Client: The target is an ABM domain-containing protein from Sordariales: MTLPFLVFLYPKPEKLARAEELAQIISDYVKANEPGVLQYQWFRVADDPDGPAIAVKETYADQASLDAHKETPKFAWLVKISQEEDIFRAPLKVLPIDFITGFDRR

The starting nanobody, numbered sequentially along its chain, is: QVQLVESGGGLVQAGGSLRLSCAASGATSNILKITWFRQAPGKEREFVAAVDLVFDTTTYLPSVKGRFTISRDNAKNTVYLQMSSLKPEDTAVYYCGGLVVTNPRTGDFYTYWGQGTQVTVSS

Structure prediction before any mutation:
């Protein structure tokens, strides 16, 4: 059973460009190395009154795919470098979600 | 820019214990993960145990789980593999590998290997 998540990240305004650079690096790695990650899309939240925010839509094929993602060296590096560079102004929000309804018009 | 040196191998009777050491030097703050592998004559190299140094989590080959324990001493930059209830099939050369960030800004990695330490378990 697939595991979908919405994740919200809260970069400091002066770190937004770096946060987006990191997003590109991890996204490229996941695309190339992790076929069990079915969806991995990063969005800049427009016009957030509380400051810059990034939303990530992530869907994993199963629990093993989620576990493997969190065990990659690139994920470990991302956590470490985000702390060292003081990227975020607030803790990230990780929301497991369940599908209710909707469509994707191709 | 990281060097790893294994020690603590030797000859031991079945049911005995050994503690292997993987001492790291150089740019040790850039090490993400230490992994123990082993290789017996005529066999492929086999994963044994690993410690993730970012999340402080461990993983083990199922056949050694409960018998082997990986731990670390950050002050000495050393990772240990405590091996208990040793069996003849544990006989191998044990290697430690260090997964190291070579470019912190982009997250490039390289794995450094030690030269190995022999473990021989007699029946």
């Amino acid at each position: 059973m697939t595991l979908p998540f919405l994740v919200f990240l809260y970069p400091k305004p002066e770190k937004l460009a770096r946060a987006e650079e990191l997003a590109q690096i991890i996204s490229d790695y996941v695309k190339a190395n992790e076929p069990g990650v079915l969806q991995y899309q990063w969005f800049r939240v427009a016009d957030d009154p509380d400051g810059p925010a990034i939303a990530v839509k992530e869907t994993y094929a199963d629990q093993a795919s989620l576990d493997a993602h969190k065990e990659t060296p690139k994920f470990a590096w991302l956590v470490k470098i985000s702390q060292e560079e003081d990227i975020f102004r607030a803790p990230l929000k990780v929301l497991p979600i369940d599908f209710i309804t909707g469509f994707d018009r191709r | 820019q990281v060097q790893l040196v294994e020690s603590g191998g030797g000859l031991v009777q079945a049911g005995g214990s050994l503690r292997l050491s993987c001492a790291a030097s150089g740019a040790t703050s850039n090490i993400l993960k230490i992994t123990w592998f082993r290789q017996a004559p005529g066999k492929e190299r086999e994963f044994v145990a690993a410690v993730d140094l970012v999340f402080d989590t461990t993983t083990y080959l199922p056949s050694v789980k409960g018998r082997f324990t990986i731990s670390r001493d950050n002050a000495k930059n050393t990772v240990y593999l405590q091996m208990s209830s040793l069996k003849p099939e544990d006989t191998a050369v044990y290697y430690c590998g260090g997964l190291v960030v070579t470019n912190p800004r982009t997250g490039d990695f390289y794995t450094y290997w030690g030269q190995g330490t022999q473990v021989t378990v007699s029946s």

Consultant: All structures and outcomes here come from computational predictions, with nothing measured in a lab.

Client: What does Val54Leu do in the first round?

Consultant: It is predicted to be strongly deleterious, so Val54 stays. This CDR2 valine rests against the target's helical residues Ala76, Val79 and Lys80, whereas the leucine variant cannot be placed reliably on the target. The fit may be too snug for a longer side chain.

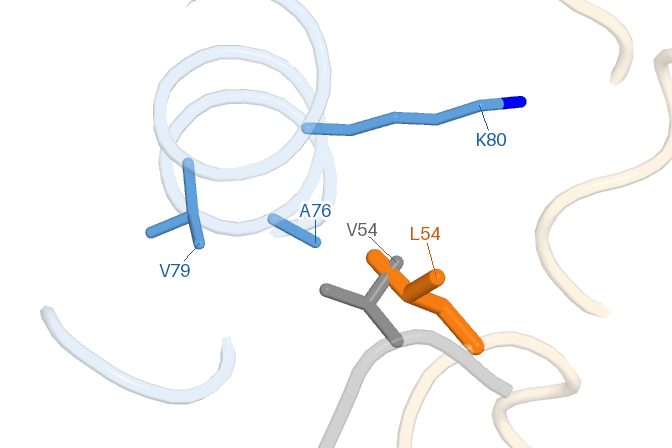
Val54Leu beside the target's Ala76, Val79 and Lys80, with the old side chain gray, the new one orange and target residues blue. Here and below, any dashes link polar atoms that lie close in one sampled model; the text goes by what most predictions agree on, which may be fewer bonds.

Client: And Asn103Ser, in CDR3?

Consultant: The predicted effect is neutral, and the mutation is not kept. Both residues only graze the target's Trp77, so another small polar side chain seems to serve equally well.

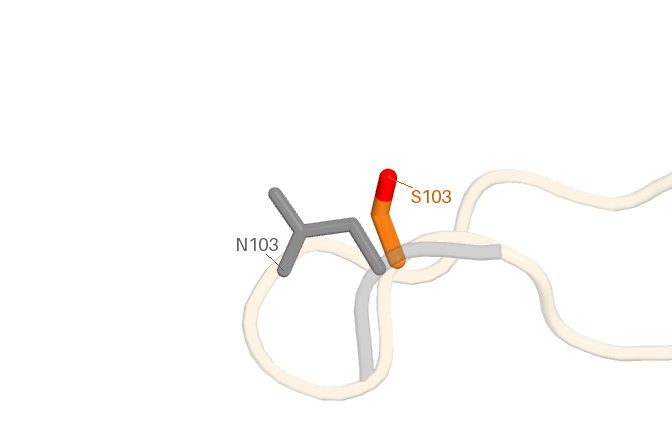
Asn103Ser, with no target residue near enough to be drawn.

Client: What about reversing a charge with Arg105Glu?

Consultant: That is also predicted to be neutral, so Arg105 remains. This CDR3 residue keeps its backbone hydrogen bond to the target's Arg18, and glutamate turns the neighboring like charges into a salt bridge. However, it lies near the target's Glu85, and the binder's Val54 loses touch with target Ala76. The gains and losses may cancel.

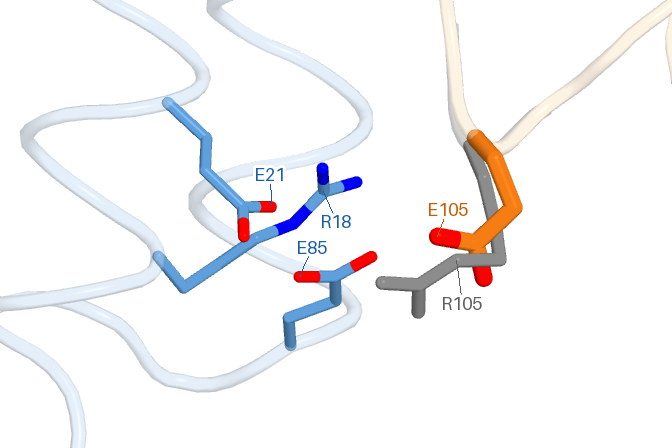
Arg105Glu with the target's Arg18, Glu21 and Glu85.

Client: How does Phe55Met fare?

Consultant: It comes out neutral in the prediction and is set aside. Phe55, in CDR2, lies against the target's Phe75, Ala76 and Val79, and methionine still reaches Phe75 and Val79. A flexible hydrophobic side chain can apparently stand in for the ring.

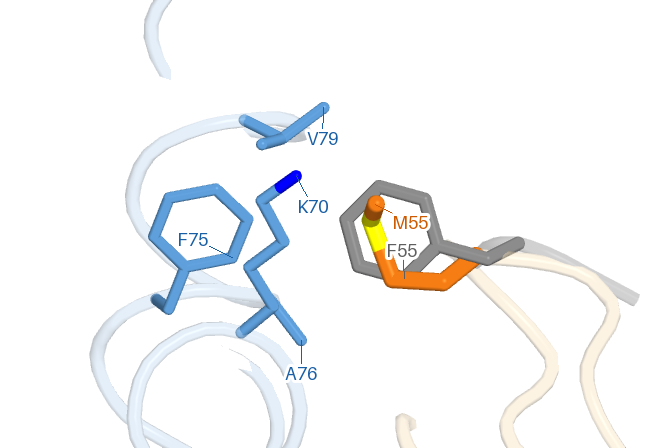
Phe55Met with the target's Lys70, Phe75, Ala76 and Val79.

Client: What happens with Asp52Ser?

Consultant: It is predicted to be beneficial, making this the best design so far. Asp52, in CDR2, only brushes the target's Ala76, serine has no lasting contact, and the binder's Val54 also slips off Ala76. Those contacts don't explain the gain, though removing a charge beside a hydrophobic patch could help.

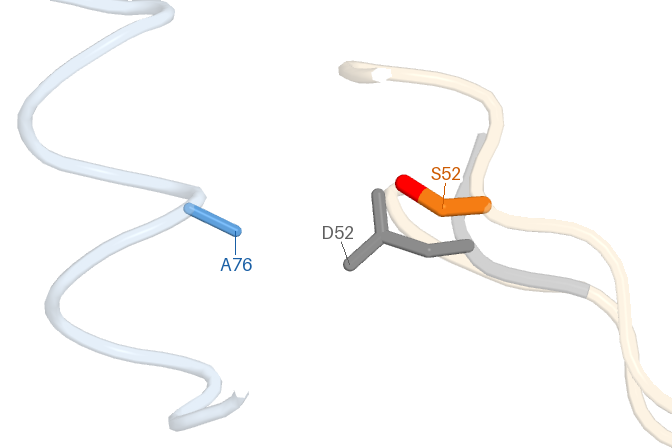
Asp52Ser near the target's Ala76.

Client: With Ser52 in place, what of Phe55Ser/Leu99Phe/Phe109Tyr?

Consultant: The set is predicted to be strongly deleterious and is dropped. Ser55 gives up the hydrophobic contacts with the target's Phe75, Ala76 and Val79, and the binder's Ser29 loses its backbone hydrogen bond to target Lys80. In CDR3, Phe99 still meets target Pro73, while Tyr109 adds a hydrogen bond to target Tyr29. The binder's Lys33 and Thr59 also reach target Glu71, and its Val54 regains Ala76. Uncovering the hydrophobic patch plausibly outweighs these additions, but no mutation is isolated.

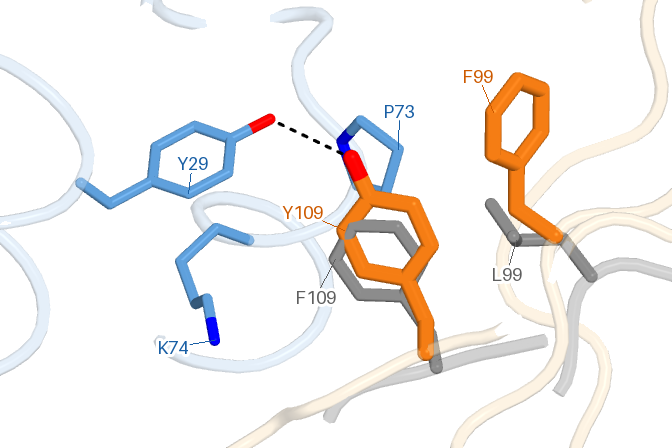
Phe109Tyr and Leu99Phe with the target's Tyr29, Pro73 and Lys74.

Client: And Ser29Phe/Leu32Phe/Phe55Val?

Consultant: The prediction is again strongly deleterious, so none carries forward. In CDR1, Ser29 bonds through its backbone to the target's Lys80, and Leu32 touches target Trp77 and Lys80. The variant has no dependable binding mode. Crowding in CDR1, poorer coverage from the smaller Val55, or both could be responsible.

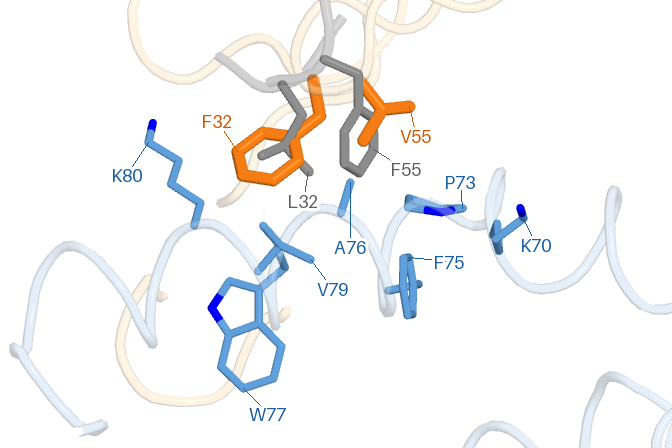
Leu32Phe and Phe55Val with target residues including Pro73, Phe75, Trp77, Val79 and Lys80.

Client: What does Gly107Met do?

Consultant: It is predicted to be strongly deleterious, and glycine stays. Gly107, in CDR3, makes a backbone hydrogen bond to the target's Lys74, and with methionine the complex becomes uncertain. The loop may need glycine's unusual backbone angles, or lack room for a side chain.

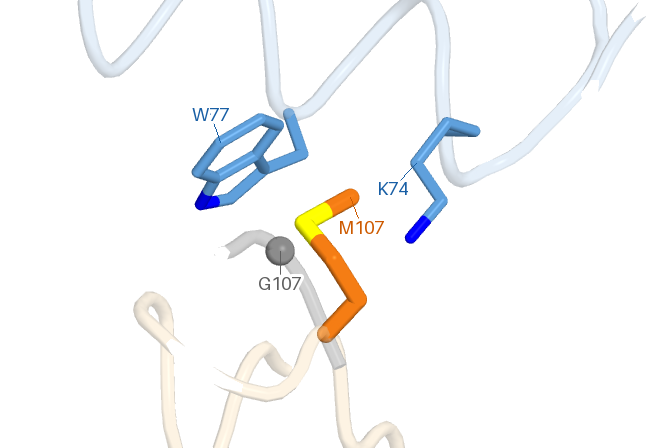
Gly107Met with the target's Lys74 and Trp77.

Client: How about Arg105Ser?

Consultant: A neutral effect is predicted, leaving the best design so far unchanged. Serine loses arginine's salt bridge to the target's Glu21, along with its close approach to the like-charged target Arg18. The backbone hydrogen bond to Arg18 survives, as it does with glutamate, suggesting that the main chain matters most here.

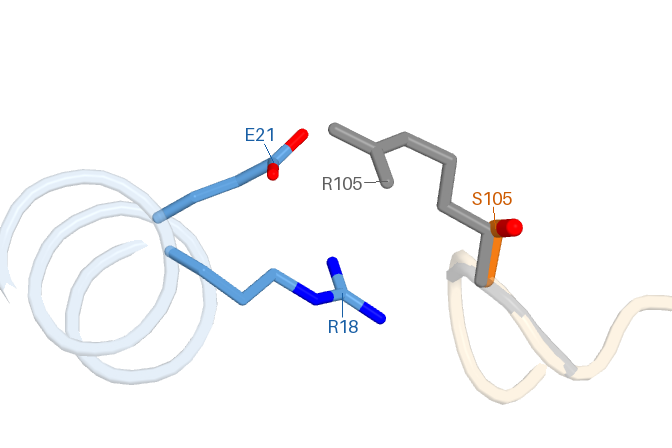
Arg105Ser with the target's Arg18 and Glu21.

Client: What comes of Asn30Glu/Pro104Asn?

Consultant: The pair is predicted to be beneficial and joins Ser52 in the best design so far. In CDR1, Glu30 turns a glancing contact with the target's Lys80 into a salt bridge, though it sits near target Glu84. In CDR3, Pro104 offers a backbone hydrogen bond to target Trp77. Asn104 also bonds to Trp77, adds a backbone bond to target Arg18 and leans on target Ile81. The binder's Phe109 loses contact with target Tyr29. Either mutation could account for the gain.

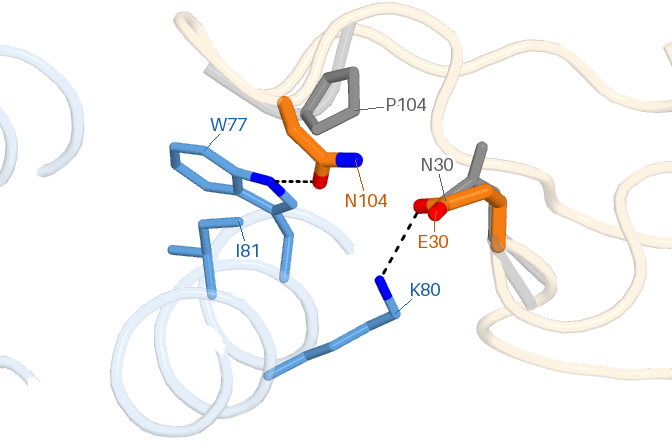
Pro104Asn and Asn30Glu with the target's Trp77, Lys80 and Ile81.

Client: And Asn103Leu on that design?

Consultant: Leucine is predicted to be strongly deleterious and is discarded. Asn103 only skims the target's Trp77, yet the variant has no reliable placement. Since serine is tolerated, a small polar residue may support the shape of CDR3 in a way that leucine cannot.

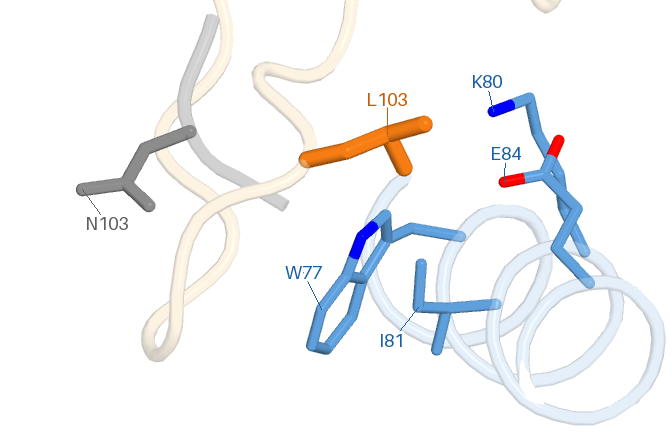
Asn103Leu laid onto the earlier design's pose, with the target's Trp77, Lys80, Ile81 and Glu84.

Client: What about Asp108Thr/Phe109Leu?

Consultant: Together they are predicted to be deleterious, so neither is kept. Thr108, like the aspartate, hardly reaches the target's Lys74. Phe109 covers target Pro73 and Lys74, while leucine retains only Pro73. Losing the ring may matter, as may losing a negative charge near the lysine.

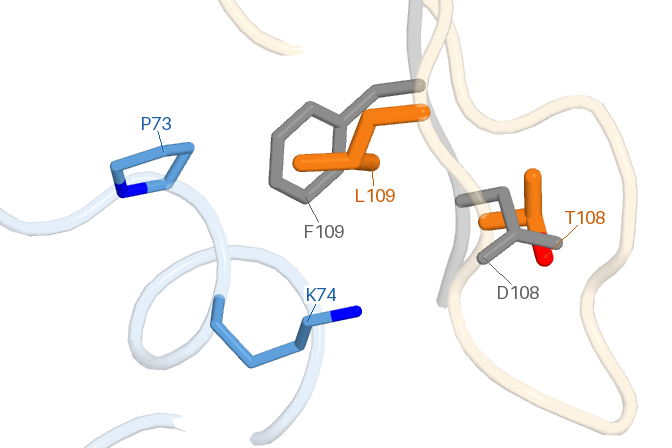
Phe109Leu and Asp108Thr with the target's Pro73 and Lys74.

Client: How does Glu30Asn/Phe109Trp/Tyr110Glu turn out?

Consultant: It is predicted to be beneficial and becomes the best design so far. Restoring Asn30 removes both the salt bridge to the target's Lys80 and the like charge near target Glu84, so that bridge appears dispensable. Trp109 contacts target Pro73 but not Lys74, and neither residue at binder position 110 steadily touches the target.

Elsewhere, the binder's Leu32 gains target Ala76 and its Val54 gains target Lys80. Its Asn104 loses the bond to target Trp77, while its Arg105 no longer crowds the charge of target Arg18. A broader ring against the proline might settle the interface, but the credit belongs to the set.

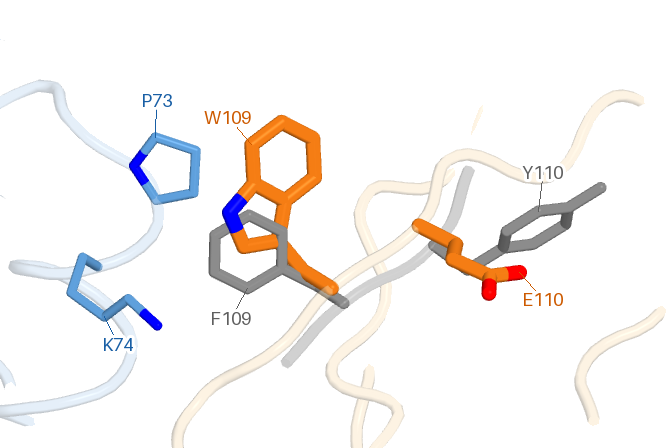
Phe109Trp and Tyr110Glu with the target's Pro73 and Lys74.

Client: From there, what does Ser29Phe/Val54Ile/Gly107Glu do?

Consultant: The predicted result is strongly deleterious, and the set is dropped. The binder's Ser29 and Gly107 make backbone bonds to the target's Lys80 and Lys74, respectively, and its Val54 nestles against target Val79 and Lys80. All are enlarged, and no trustworthy complex emerges. This fits the earlier sensitivity at binder positions 54 and 107 without singling out a cause.

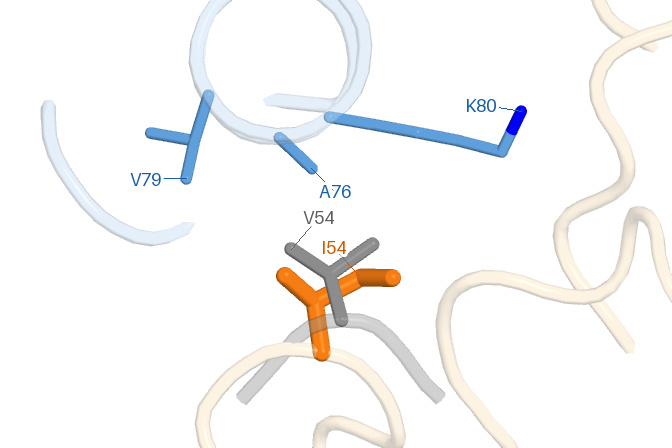
Val54Ile with the target's Ala76, Val79 and Lys80.

Client: What if two positions revert, with Asn104Pro/Trp109Phe?

Consultant: That is predicted to be deleterious, so Asn104 and Trp109 stay. Proline regains its backbone bond to the target's Trp77 but gives up asparagine's contacts with target Arg18 and Ile81. Phe109 touches target Tyr29 as well as Pro73, and the binder's Arg105 again presses against the like-charged Arg18. The result supports Asn104 and Trp109 as a pair, without separating their contributions.

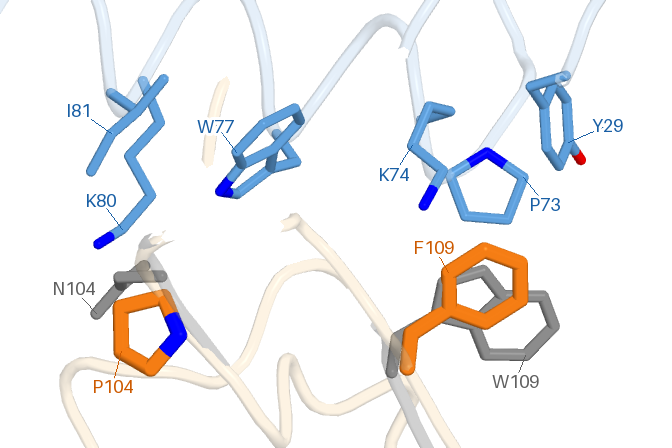
Asn104Pro and Trp109Phe with target residues including Tyr29, Pro73, Trp77 and Ile81.

Client: And Asn104Phe/Gly107Met?

Consultant: This pair is predicted to be strongly deleterious and is not adopted. It replaces CDR3 residues whose backbones bond to the target's Arg18 and Lys74, and the binding mode becomes unclear. Gly107Met has that effect alone, so little can be inferred about Phe104.

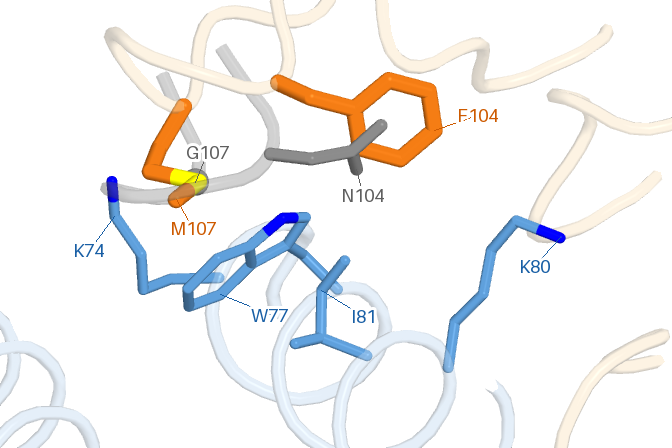
Asn104Phe and Gly107Met with the target's Lys74, Trp77, Lys80 and Ile81.

Client: What is the outcome for Ser29Asn/Phe55His/Asn103Leu?

Consultant: The prediction is strongly deleterious, and the best design so far stands. The variant cannot be positioned with confidence. Histidine may suit the target's Phe75, Ala76 and Val79 less than phenylalanine does, and Asn29 might disturb the backbone bond to target Lys80. Still, Asn103Leu alone is enough for such a result.

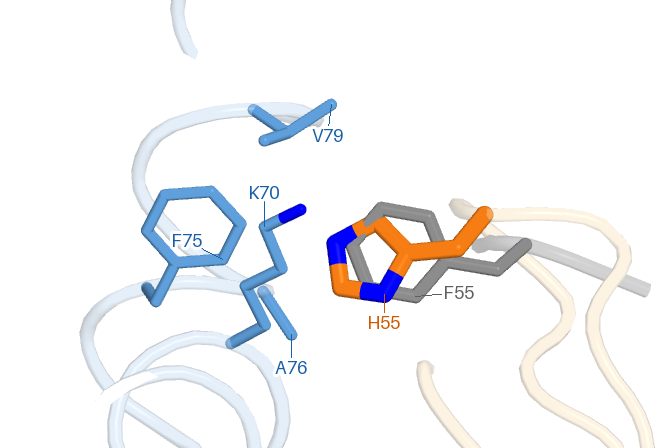
Phe55His with the target's Lys70, Phe75, Ala76 and Val79.

Client: How about Asn104Arg/Arg105Pro?

Consultant: These are predicted to be deleterious and are left out. Arg104 trades contacts with the target's Arg18 and Ile81 for a backbone bond to target Trp77 and a salt bridge to target Glu84. Pro105 keeps the backbone bond to Arg18 but loses the bridge to target Glu21. Serine also loses that bridge with no clear cost, so the change at 104 or proline's rigidity seems a likelier cause.

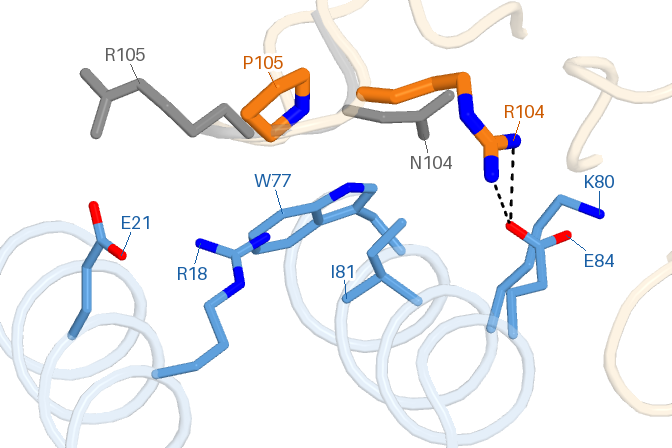
Asn104Arg and Arg105Pro with target residues including Arg18, Glu21, Trp77, Ile81 and Glu84.

Client: And Val101Ile/Arg105Lys/Trp109Val?

Consultant: A deleterious effect is predicted, so these are not kept either. In CDR3, Ile101 retains the target's Trp77 and adds target Lys80. Lys105 keeps the backbone bond to target Arg18, but brings a like charge close to it and loses target Glu21. Val109 still touches target Pro73 with a much smaller side chain. As with Leu109, losing the ring is a plausible but unisolated cause.

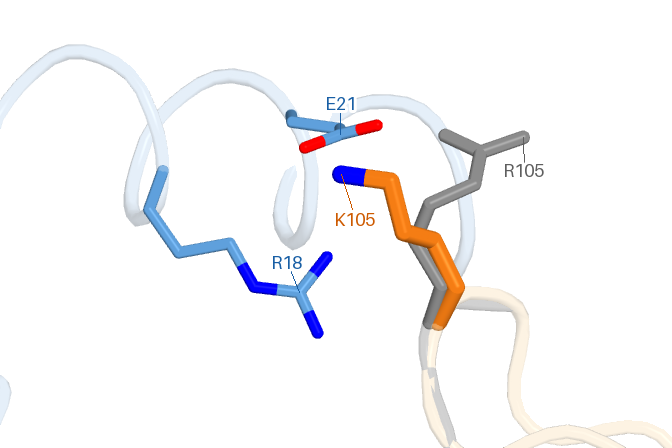
Arg105Lys with the target's Arg18 and Glu21.

Client: Which design is best overall?

Consultant: The one carrying Asp52Ser/Pro104Asn/Phe109Trp/Tyr110Glu. It is predicted to be far better than the start, with a confidently modelled interface.

Its sequence is: QVQLVESGGGLVQAGGSLRLSCAASGATSNILKITWFRQAPGKEREFVAAVSLVFDTTTYLPSVKGRFTISRDNAKNTVYLQMSSLKPEDTAVYYCGGLVVTNNRTGDWETYWGQGTQVTVSS

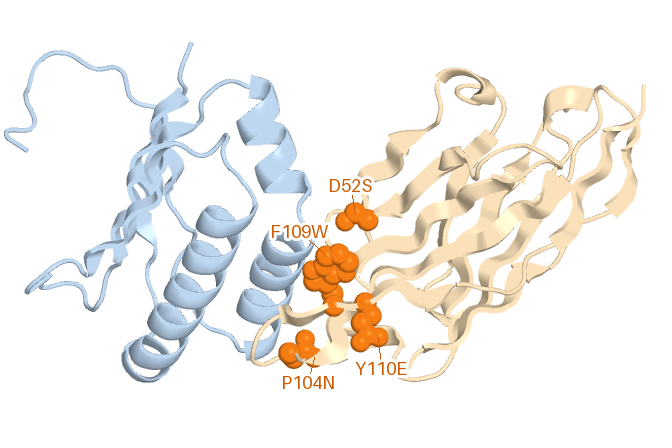
The final complex, with the target pale blue, the binder pale orange and side chains that differ from the start shown as orange spheres.

Client: So what does this target want from a binder?

Consultant: The predictions favor close hydrophobic coverage of the target's helical stretch from Pro73 to Ile81. On the binder, that means Val54 against Val79 and Lys80, and phenylalanine or methionine at 55 against Phe75 and Val79. The binder's Leu32, Leu99 and Val101 cover target Pro73, Ala76 and Trp77 between them. A ring at binder position 109, preferably tryptophan, appears to suit Pro73, although that evidence comes from combined mutations.

Backbone hydrogen bonds hold the rest of the modelled interface: binder Ser29 to target Lys80, binder Asn104 and Arg105 to target Arg18, and binder Thr106 and Gly107 to target Lys74. Within the binder, the predictions favor glycine at 107, a small polar residue at 103, serine over aspartate at 52 and, less certainly, asparagine at 104. Position 105 tolerates arginine, glutamate or serine.

They argue against enlarging the binder's Val54 or Gly107, putting leucine at 103 and, more tentatively, making 55 small or polar. They also discourage chasing salt bridges, since a new one does not reliably improve the predicted binding.